# Substitutions in a nanobody against ferredoxin

The target is ferredoxin from Paenibacillus.

Target sequence: MINELKYKECIEACLQCMNACNVCYVSCLKEYELAMLRDCIALDRECADICAFAAQAMSRNSPFVKEICELCIQACLACAEECEKHDHDHCRQCAEACRRCADVCREMVGQL

Starting nanobody, numbered sequentially along its chain: QVQLVESGGGLVQAGGSLRLSCAASGFTVSTKNMYWYRQAPGKEREWVAAITSGSGETRYADSVKGRFTISRDNAKNTVYLQMNSLKPEDTAVYYCNVLLLNPGYKLLEYWGQGTQVTVSA

The two are predicted to dock like this:
């Protein structure tokens, strides 16, 4: 019960966030004014990679889950704050996924 | 200067209710995920509830789900924890918490001083 159920919600949140950040990344590259989106594009990439890594670490019960998920929280909050500066549906959706992921990871880390 | 000040704790009989308040200064509560934690004597601090920035999605620990409600009042820059159907097991110091990022993306953790909740049988 403890390890599989303990991480399941967090793994799912990280995978959803990874997907939202990747969608936002490619969608930003299609926008007319790329210079305005440079930081969003960069943070989308960082957050997607870190969320994917966190999901993998949790799936294998890594001894470093706490530290990896703390990094994931940091990346998700940074990505959300940047995406909120932009008025695009994909940026708003990405920010929402990042905020939820940070919250779920914070809840899980606080129980460790 | 970031500050979190909890209030509203006290002594209450089992089955009773209390509403805790967390007044924030130095940042805007609606733009940050906000948390309540609690710590019973001799125990580790445990997460109780969260409210996300923006949409205000709420999440709860299983032990309080259905009994506690987190909310915020953006005009007062304040987060609340409504605690209903209180049990002696809810006795703890309750803390408000926020995670902020500095410009270098370093996480900064801020806690209030806590407010005591005591639930008598």
């Amino acid at each position: 019960m403890i390890n599989e159920l303990k991480y399941k919600e967090c793994i799912e949140a990280c995978l959803q966030c990874m997907n939202a950040c990747n969608v936002c990344y490619v969608s930003c590259l299609k926008e007319y004014e790329l210079a305005m989106l440079r930081d969003c594009i960069a943070l989308d990439r960082e957050c997607a990679d870190i969320c994917a890594f966190a999901a993998q670490a949790m799936s294998r019960n890594s001894p470093f889950v706490k530290e990896i998920c703390e990094l994931c929280i940091q990346a998700c909050l940074a990505c959300a704050e940047e995406c909120e500066k932009h008025d695009h549906d994909h940026c708003r959706q990405c920010a929402e996924a990042c905020r939820r992921c940070a919250d779920v990871c914070r809840e899980m880390v606080g129980q460790l | 200067q970031v500050q979190l000040v909890e209030s509203g704790g006290g002594l209450v009989q089992a089955g009773g209710s209390l509403r805790l308040s967390c007044a924030a200064s130095g940042f805007t509560v609606s733009t940050k995920n906000m948390y309540w934690y609690r710590q019973a004597p001799g125990k580790e601090r445990e997460w109780v509830a969260a409210i996300t920035s923006g949409s205000g999605e709420t999440r709860y620990a299983d032990s309080v789900k259905g009994r506690f409600t987190i909310s915020r009042d953006n005009a007062k820059n304040t987060v609340y924890l409504q605690m209903n159907s209180l049990k002696p097991e809810d006795t703890a110091v309750y803390y408000c918490n926020v995670l902020l990022l500095n410009p270098g993306y370093k996480l900064l953790e801020y806690w209030g001083q806590g407010t005591q909740v005591t639930v008598s049988a």

All structures and binding effects described here are predicted by computation, not measured.

## Thr52Val

Thr52, in the binder's CDR2, only grazes the target's Arg99 and Asp103. What happens when it becomes valine?

The mutant comes out ahead in the prediction and becomes the working design. Val52 packs against both residues, probably because a methyl in place of the hydroxyl suits their carbon stems. Elsewhere, binder Thr31 gains a backbone hydrogen bond to Arg99, while Ser53 loses its hydrogen bond to that arginine and Lys32 its salt bridge with target Glu81.

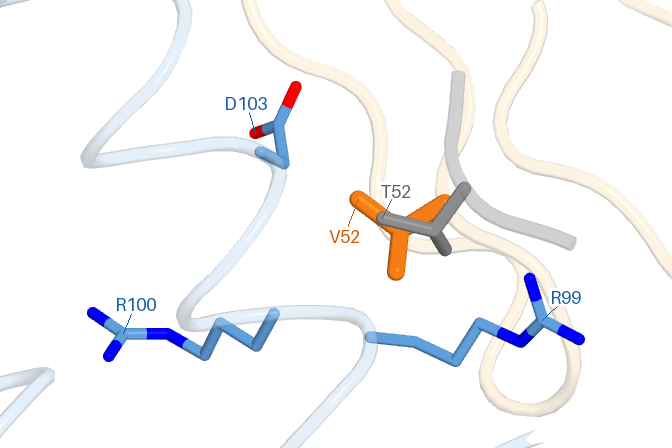
Thr52Val, with the old side chain in gray, the new one in orange, and target Arg99, Arg100 and Asp103 in blue. These views use one predicted model apiece and draw its polar contacts as dashes; the text follows the consensus of the predictions, so the two can differ.

## Tyr105Ala

Tyr105 in CDR3 rests against target Leu43 and Ala78, and its backbone hydrogen-bonds to Gln74. How does alanine compare?

It is predicted to impair binding severely, so tyrosine stays. The backbone bond survives but the packing disappears, which suggests that this position matters mainly for covering a nonpolar patch.

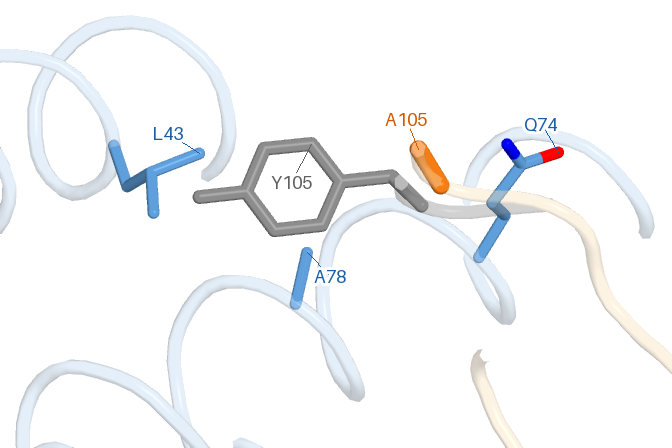
Tyr105Ala beside target Leu43, Gln74 and Ala78.

## Asn33Gly

Asn33 in CDR1 hydrogen-bonds to the backbone of target Arg99. What does glycine do here?

The substitution is predicted to be highly damaging and is dropped. No reliable bound arrangement emerges. Glycine removes the bonding side chain and loosens the backbone, and either could be responsible.

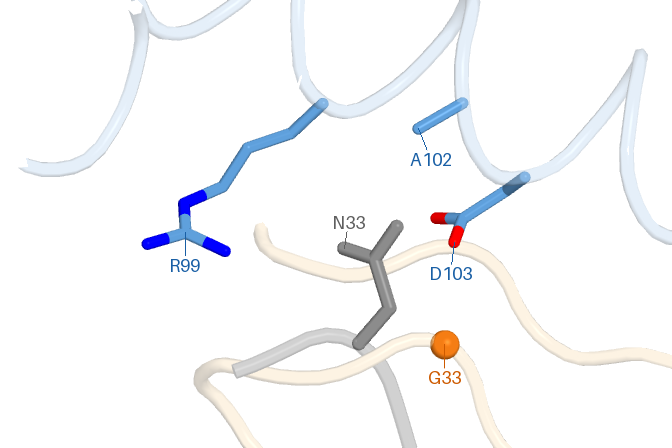
Asn33Gly with target Arg99, Ala102 and Asp103.

## Tyr35Asp

Tyr35 in CDR1 hydrogen-bonds to target Asp103 and lies against both it and Arg106. How does aspartate fare in its place?

It comes out behind in the prediction, and tyrosine is kept. Asp35 loses the ring's contacts and puts a negative charge near Asp103, where repulsion is likely. Binder Lys32 and Ser53 recover their earlier bonds and Arg59 touches target Val104, while Thr31 loses its backbone bond.

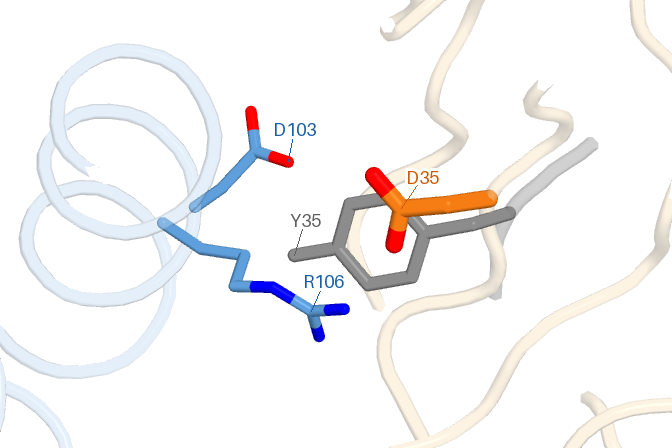
Tyr35Asp near target Asp103 and Arg106.

## Leu99Asp

Leu99 in CDR3 leans on target Arg106. What follows from offering that arginine an aspartate?

The change is predicted to impair binding and is set aside. Asp99 still touches Arg106 and forms a salt bridge with it, but binder Glu109 loses its own bridge there. The mutant seems merely to trade ion pairs while paying to strip water from another charge.

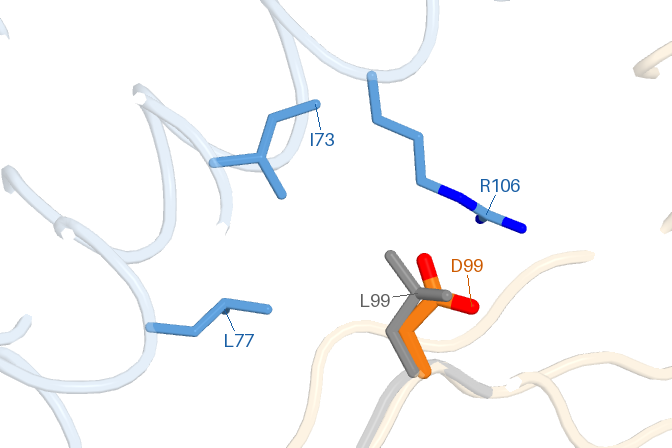
Leu99Asp with target Ile73, Leu77 and Arg106.

## Leu99Tyr

What if the binder's Leu99, lying against target Arg106, becomes tyrosine instead?

This mutant falls far behind in the prediction and is not kept. It cannot be placed on the target with confidence. Aromatic rings often stack well on arginine, but this site may lack the room.

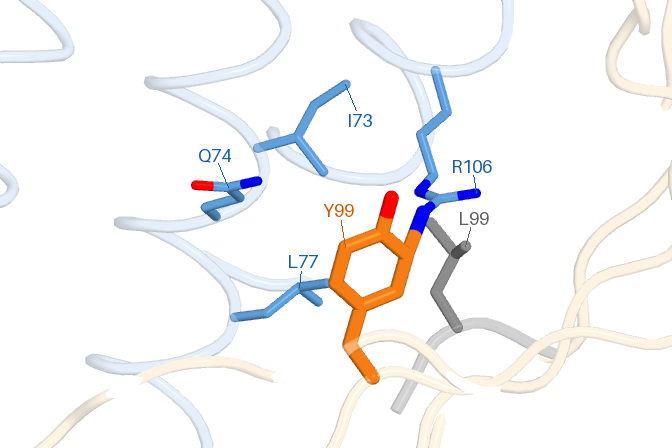
Leu99Tyr among target Ile73, Gln74, Leu77 and Arg106.

## Leu99Glu

Glutamate reaches farther than aspartate. How does it serve in place of binder Leu99, next to target Arg106?

It is predicted to be very damaging, so leucine remains. There is no dependable complex to inspect, but the aspartate, tyrosine and glutamate results together suggest a preference for a medium-sized, nonpolar side chain.

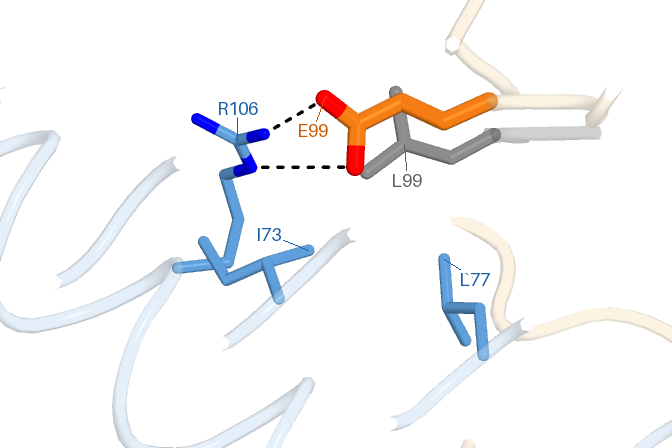
Leu99Glu beside target Ile73, Leu77 and Arg106.

## Tyr35His

Binder Tyr35 contacts target Asp103 and Arg106, hydrogen-bonding to the former. What is the effect of a different ring, histidine?

Predicted binding is greatly impaired, and the working design stands. No convincing binding mode is found. Histidine, like aspartate, may be too short to reach Asp103 while also covering Arg106.

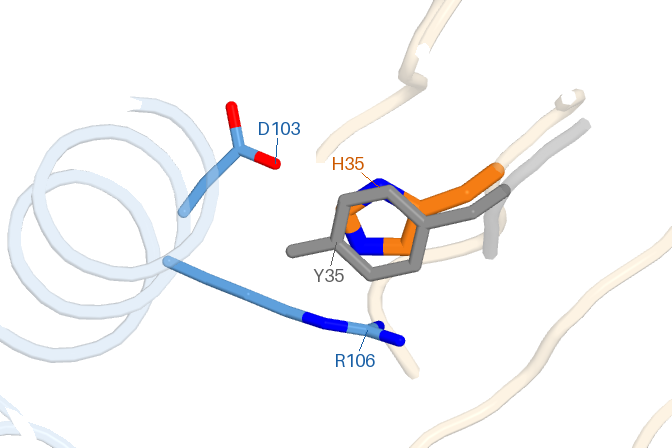
Tyr35His with target Asp103 and Arg106.

## Val52Glu

The binder's Val52 sits against target Arg99 and Asp103. How does glutamate do beside these oppositely charged neighbors?

It comes out far behind in the prediction, so valine is retained. The mutant's placement is uncertain. Plausibly a long acidic side chain fits poorly where threonine and valine fit, and is repelled by Asp103.

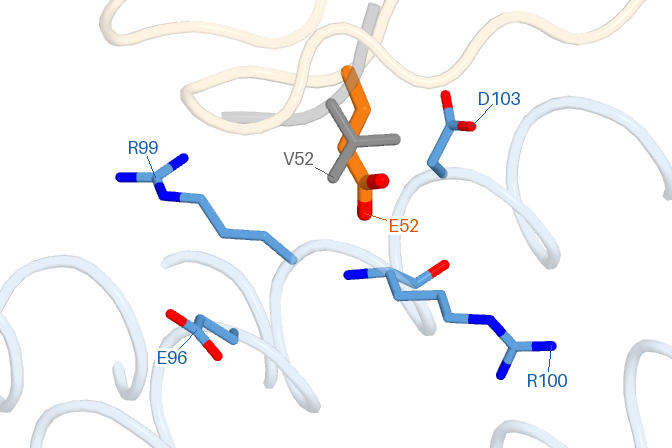
Val52Glu amid target Glu96, Arg99, Arg100 and Asp103.

## Glu109Asp

Glu109 in CDR3 forms a salt bridge with target Arg106. Does shortening it to aspartate matter?

The substitution is predicted to be tolerated, with no clear gain, and is not carried forward. Asp109 keeps the bridge, and binder Ser53 regains a hydrogen bond to target Arg99. Charge appears to count for more than exact length here.

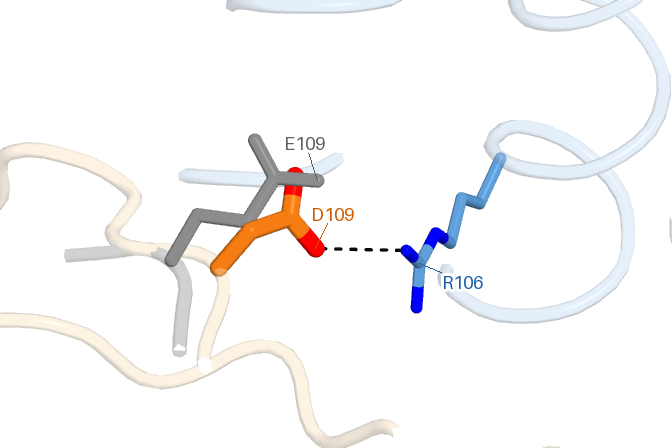
Glu109Asp next to target Arg106.

## Leu101Ile

Leu101 in CDR3 covers target Leu77 and Ala78. What does its isomer isoleucine change?

It is predicted to improve binding and joins the working design. Ile101 keeps those contacts and also reaches target Glu81, which again forms a salt bridge with binder Lys32. Branching nearer the backbone probably fits this helix surface better while staying hydrophobic.

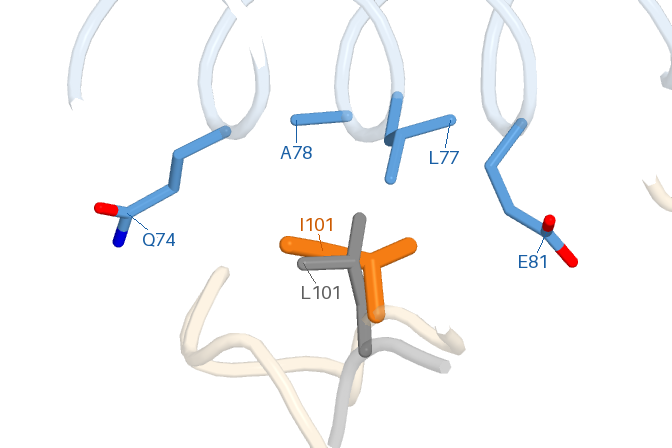
Leu101Ile with target Gln74, Leu77, Ala78 and Glu81.

## Ser53Lys

Ser53 in CDR2 is in contact with target Arg99. What happens with lysine there?

The prediction puts this mutant far behind, and serine stays. No trustworthy complex results, though a long, positive side chain could both crowd and repel Arg99.

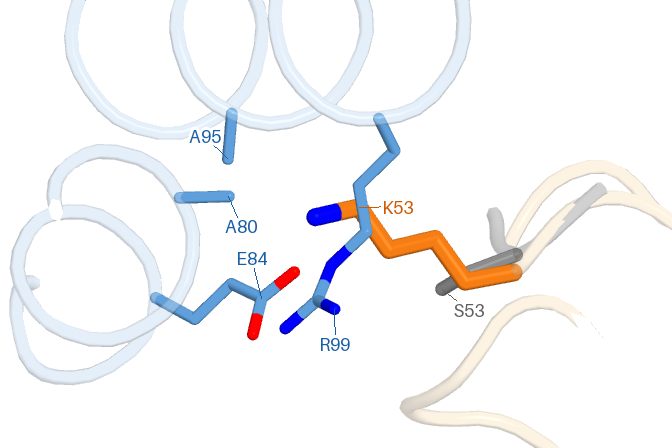
Ser53Lys laid onto the earlier design's pose, with target Ala80, Glu84, Ala95 and Arg99.

## Glu57Thr/Asn102Gly

Glu57 in CDR2 makes a salt bridge with target Arg100, whereas Asn102 in CDR3 has no lasting target contact. How do threonine and glycine, respectively, compare?

The pair is predicted to be advantageous, and both enter the working design. Neither new residue touches the target steadily, the bridge is gone, and binder Trp47 loses contact with target Glu107. The contacts do not explain the gain, and neither substitution can be credited alone.

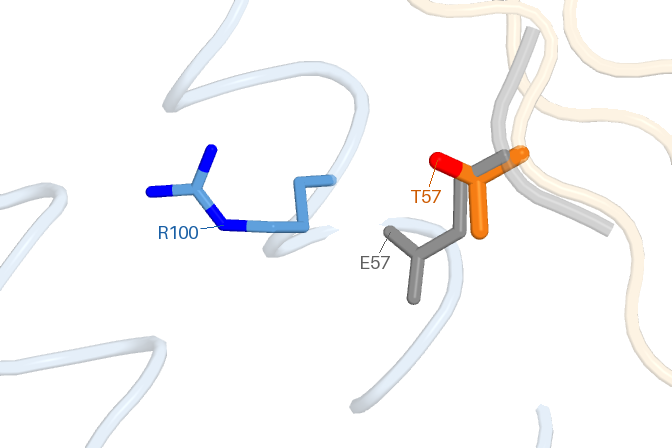
Glu57Thr near target Arg100.

## Ser55Asn

Ser55 in CDR2 just brushes target Glu96. What does asparagine bring?

The mutant comes out about level in the prediction, so serine is kept. Asn55 makes no persistent target contact, and there was apparently little to lose.

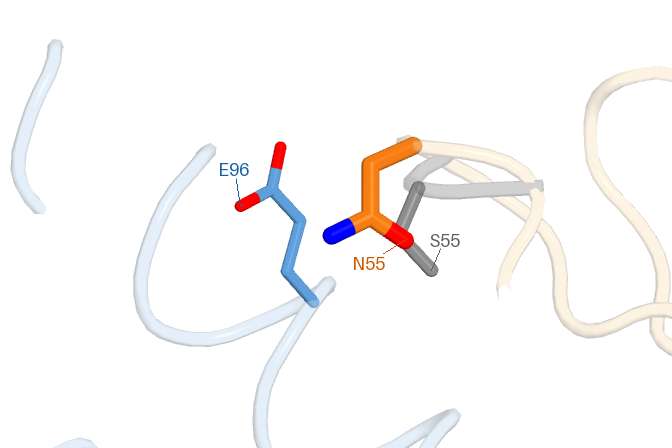
Ser55Asn beside target Glu96.

## Ala50Ile/Asn97Asp

Ala50 in CDR2 lightly touches target Asp103, and Asn97 in CDR3 hydrogen-bonds to target Arg106. What results from isoleucine at the first position and aspartate at the second?

Together they are predicted to impair binding sharply, and neither is adopted. Ile50 packs against Asp103, and Asp97 forms a salt bridge with Arg106. However, binder Tyr37 loses its hydrogen bond to Arg106, Val52 its packing on Asp103, and Arg59 its packing on target Glu107. The new contacts may disrupt better ones, though the blame cannot be divided.

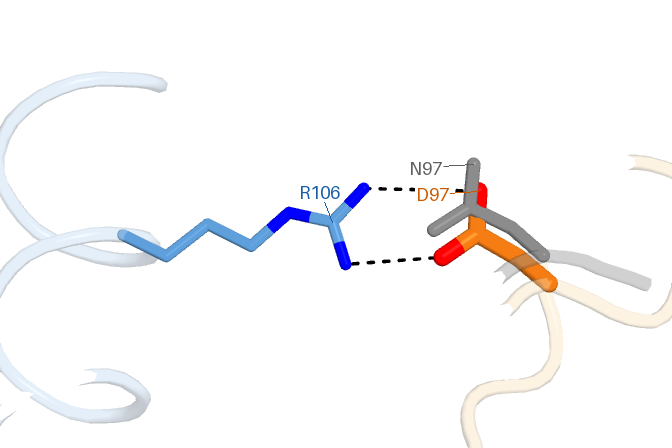
Asn97Asp with target Arg106.

## Gly54Arg

Gly54 in CDR2 has no consistent contact with the target. How does arginine fare there?

It comes out ahead in the prediction and is added to the working design. Arg54 lies near target Arg92, a like charge, which does not account for the gain. The benefit may be indirect: binder Thr31 now touches and hydrogen-bonds to target Glu84, and Ser53 hydrogen-bonds to target Glu96, perhaps because the loops settle differently.

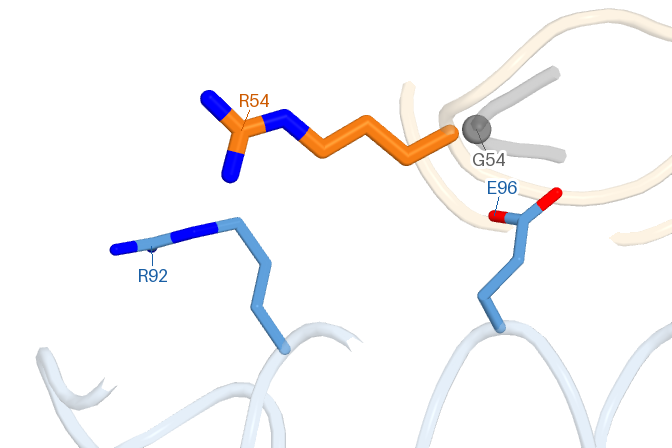
Gly54Arg near target Arg92 and Glu96.

## Tyr35His/Asn97Tyr

Binder Tyr35 hydrogen-bonds to target Asp103 and rests on Arg106, to which binder Asn97 is hydrogen-bonded. What if they become histidine and tyrosine, respectively?

The combination is predicted to be severely damaging and is discarded. It yields no well-defined complex. Tyr35His alone was already very unfavorable in an earlier working design, so it may suffice as the cause, leaving the effect of Tyr97 unknown.

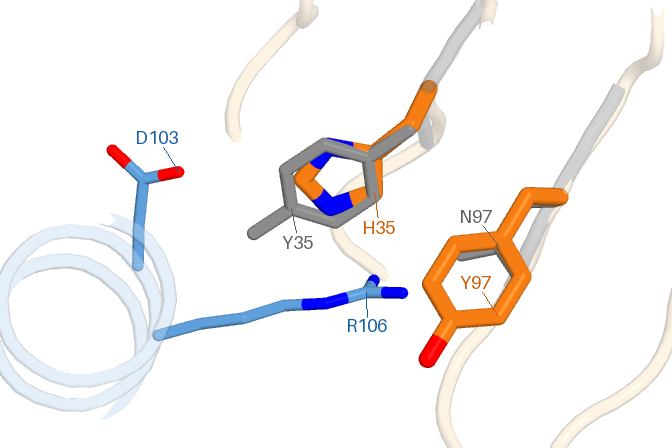
Tyr35His/Asn97Tyr superimposed on the earlier design's pose, with target Asp103 and Arg106.

## Lys32Asn/Ile101Phe

Lys32 in CDR1 now sits near the like-charged target Arg99, while binder Ile101 lies against target Gln74, Leu77 and Ala78. How do asparagine and phenylalanine do in their respective places?

The mutant lands far behind in the prediction, leaving the working design unchanged. Its bound position is unresolved. The ring may be too bulky for a site that accepts leucine and isoleucine, but losing the lysine could also contribute.

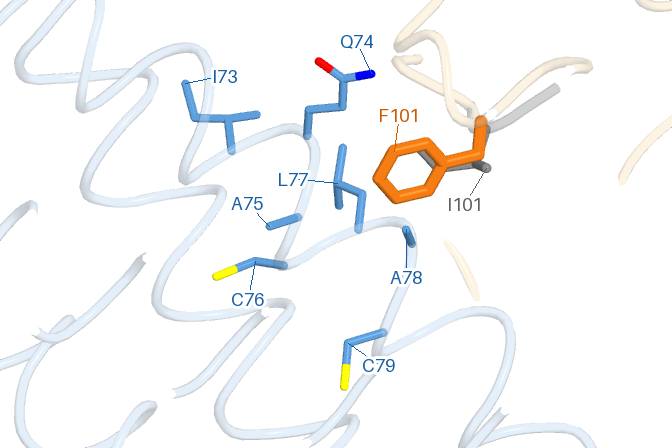
Ile101Phe laid onto the earlier design's pose, with target residues including Gln74, Leu77 and Ala78.

## What the predictions favor

The best design carries Thr52Val/Gly54Arg/Glu57Thr/Leu101Ile/Asn102Gly and comes out far ahead of the starting nanobody in the prediction, with a confidently modelled interface.

Final sequence: QVQLVESGGGLVQAGGSLRLSCAASGFTVSTKNMYWYRQAPGKEREWVAAIVSRSGTTRYADSVKGRFTISRDNAKNTVYLQMNSLKPEDTAVYYCNVLLIGPGYKLLEYWGQGTQVTVSA

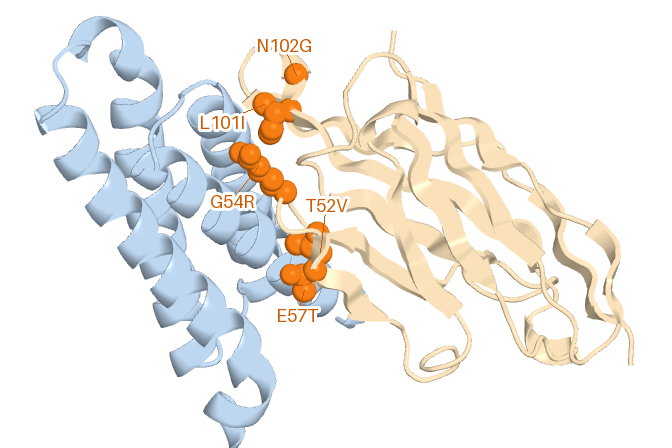
The final complex, with the target pale blue, the binder pale orange and the side chains that differ from the start as orange spheres.

Around the target's Asp103 and Arg106, the predictions favor a mixture of packing and polar bonds. Binder position 35 wants tyrosine, 99 a leucine-like side chain, and 52 a compact nonpolar one such as valine. Tyr37 and Asn97 hydrogen-bond to Arg106, either acid serves at 109, and Arg59 pairs with target Asp103 and Glu107.

Over the target's nonpolar Leu43, Leu77 and Ala78, they favor isoleucine at binder position 101 and the tyrosine ring at 105. Near target Arg99, they favor keeping the binder's small, polar Asn33 and Ser53, with arginine preferred to glycine at 54.

The changes to avoid, by these predictions, are acids at binder positions 35, 52 and 99, histidine at 35, tyrosine at 99, lysine at 53, and trimming the side chains at 33 or 105. A new salt bridge is no guarantee of better predicted binding, especially when neighboring contacts are lost along with it.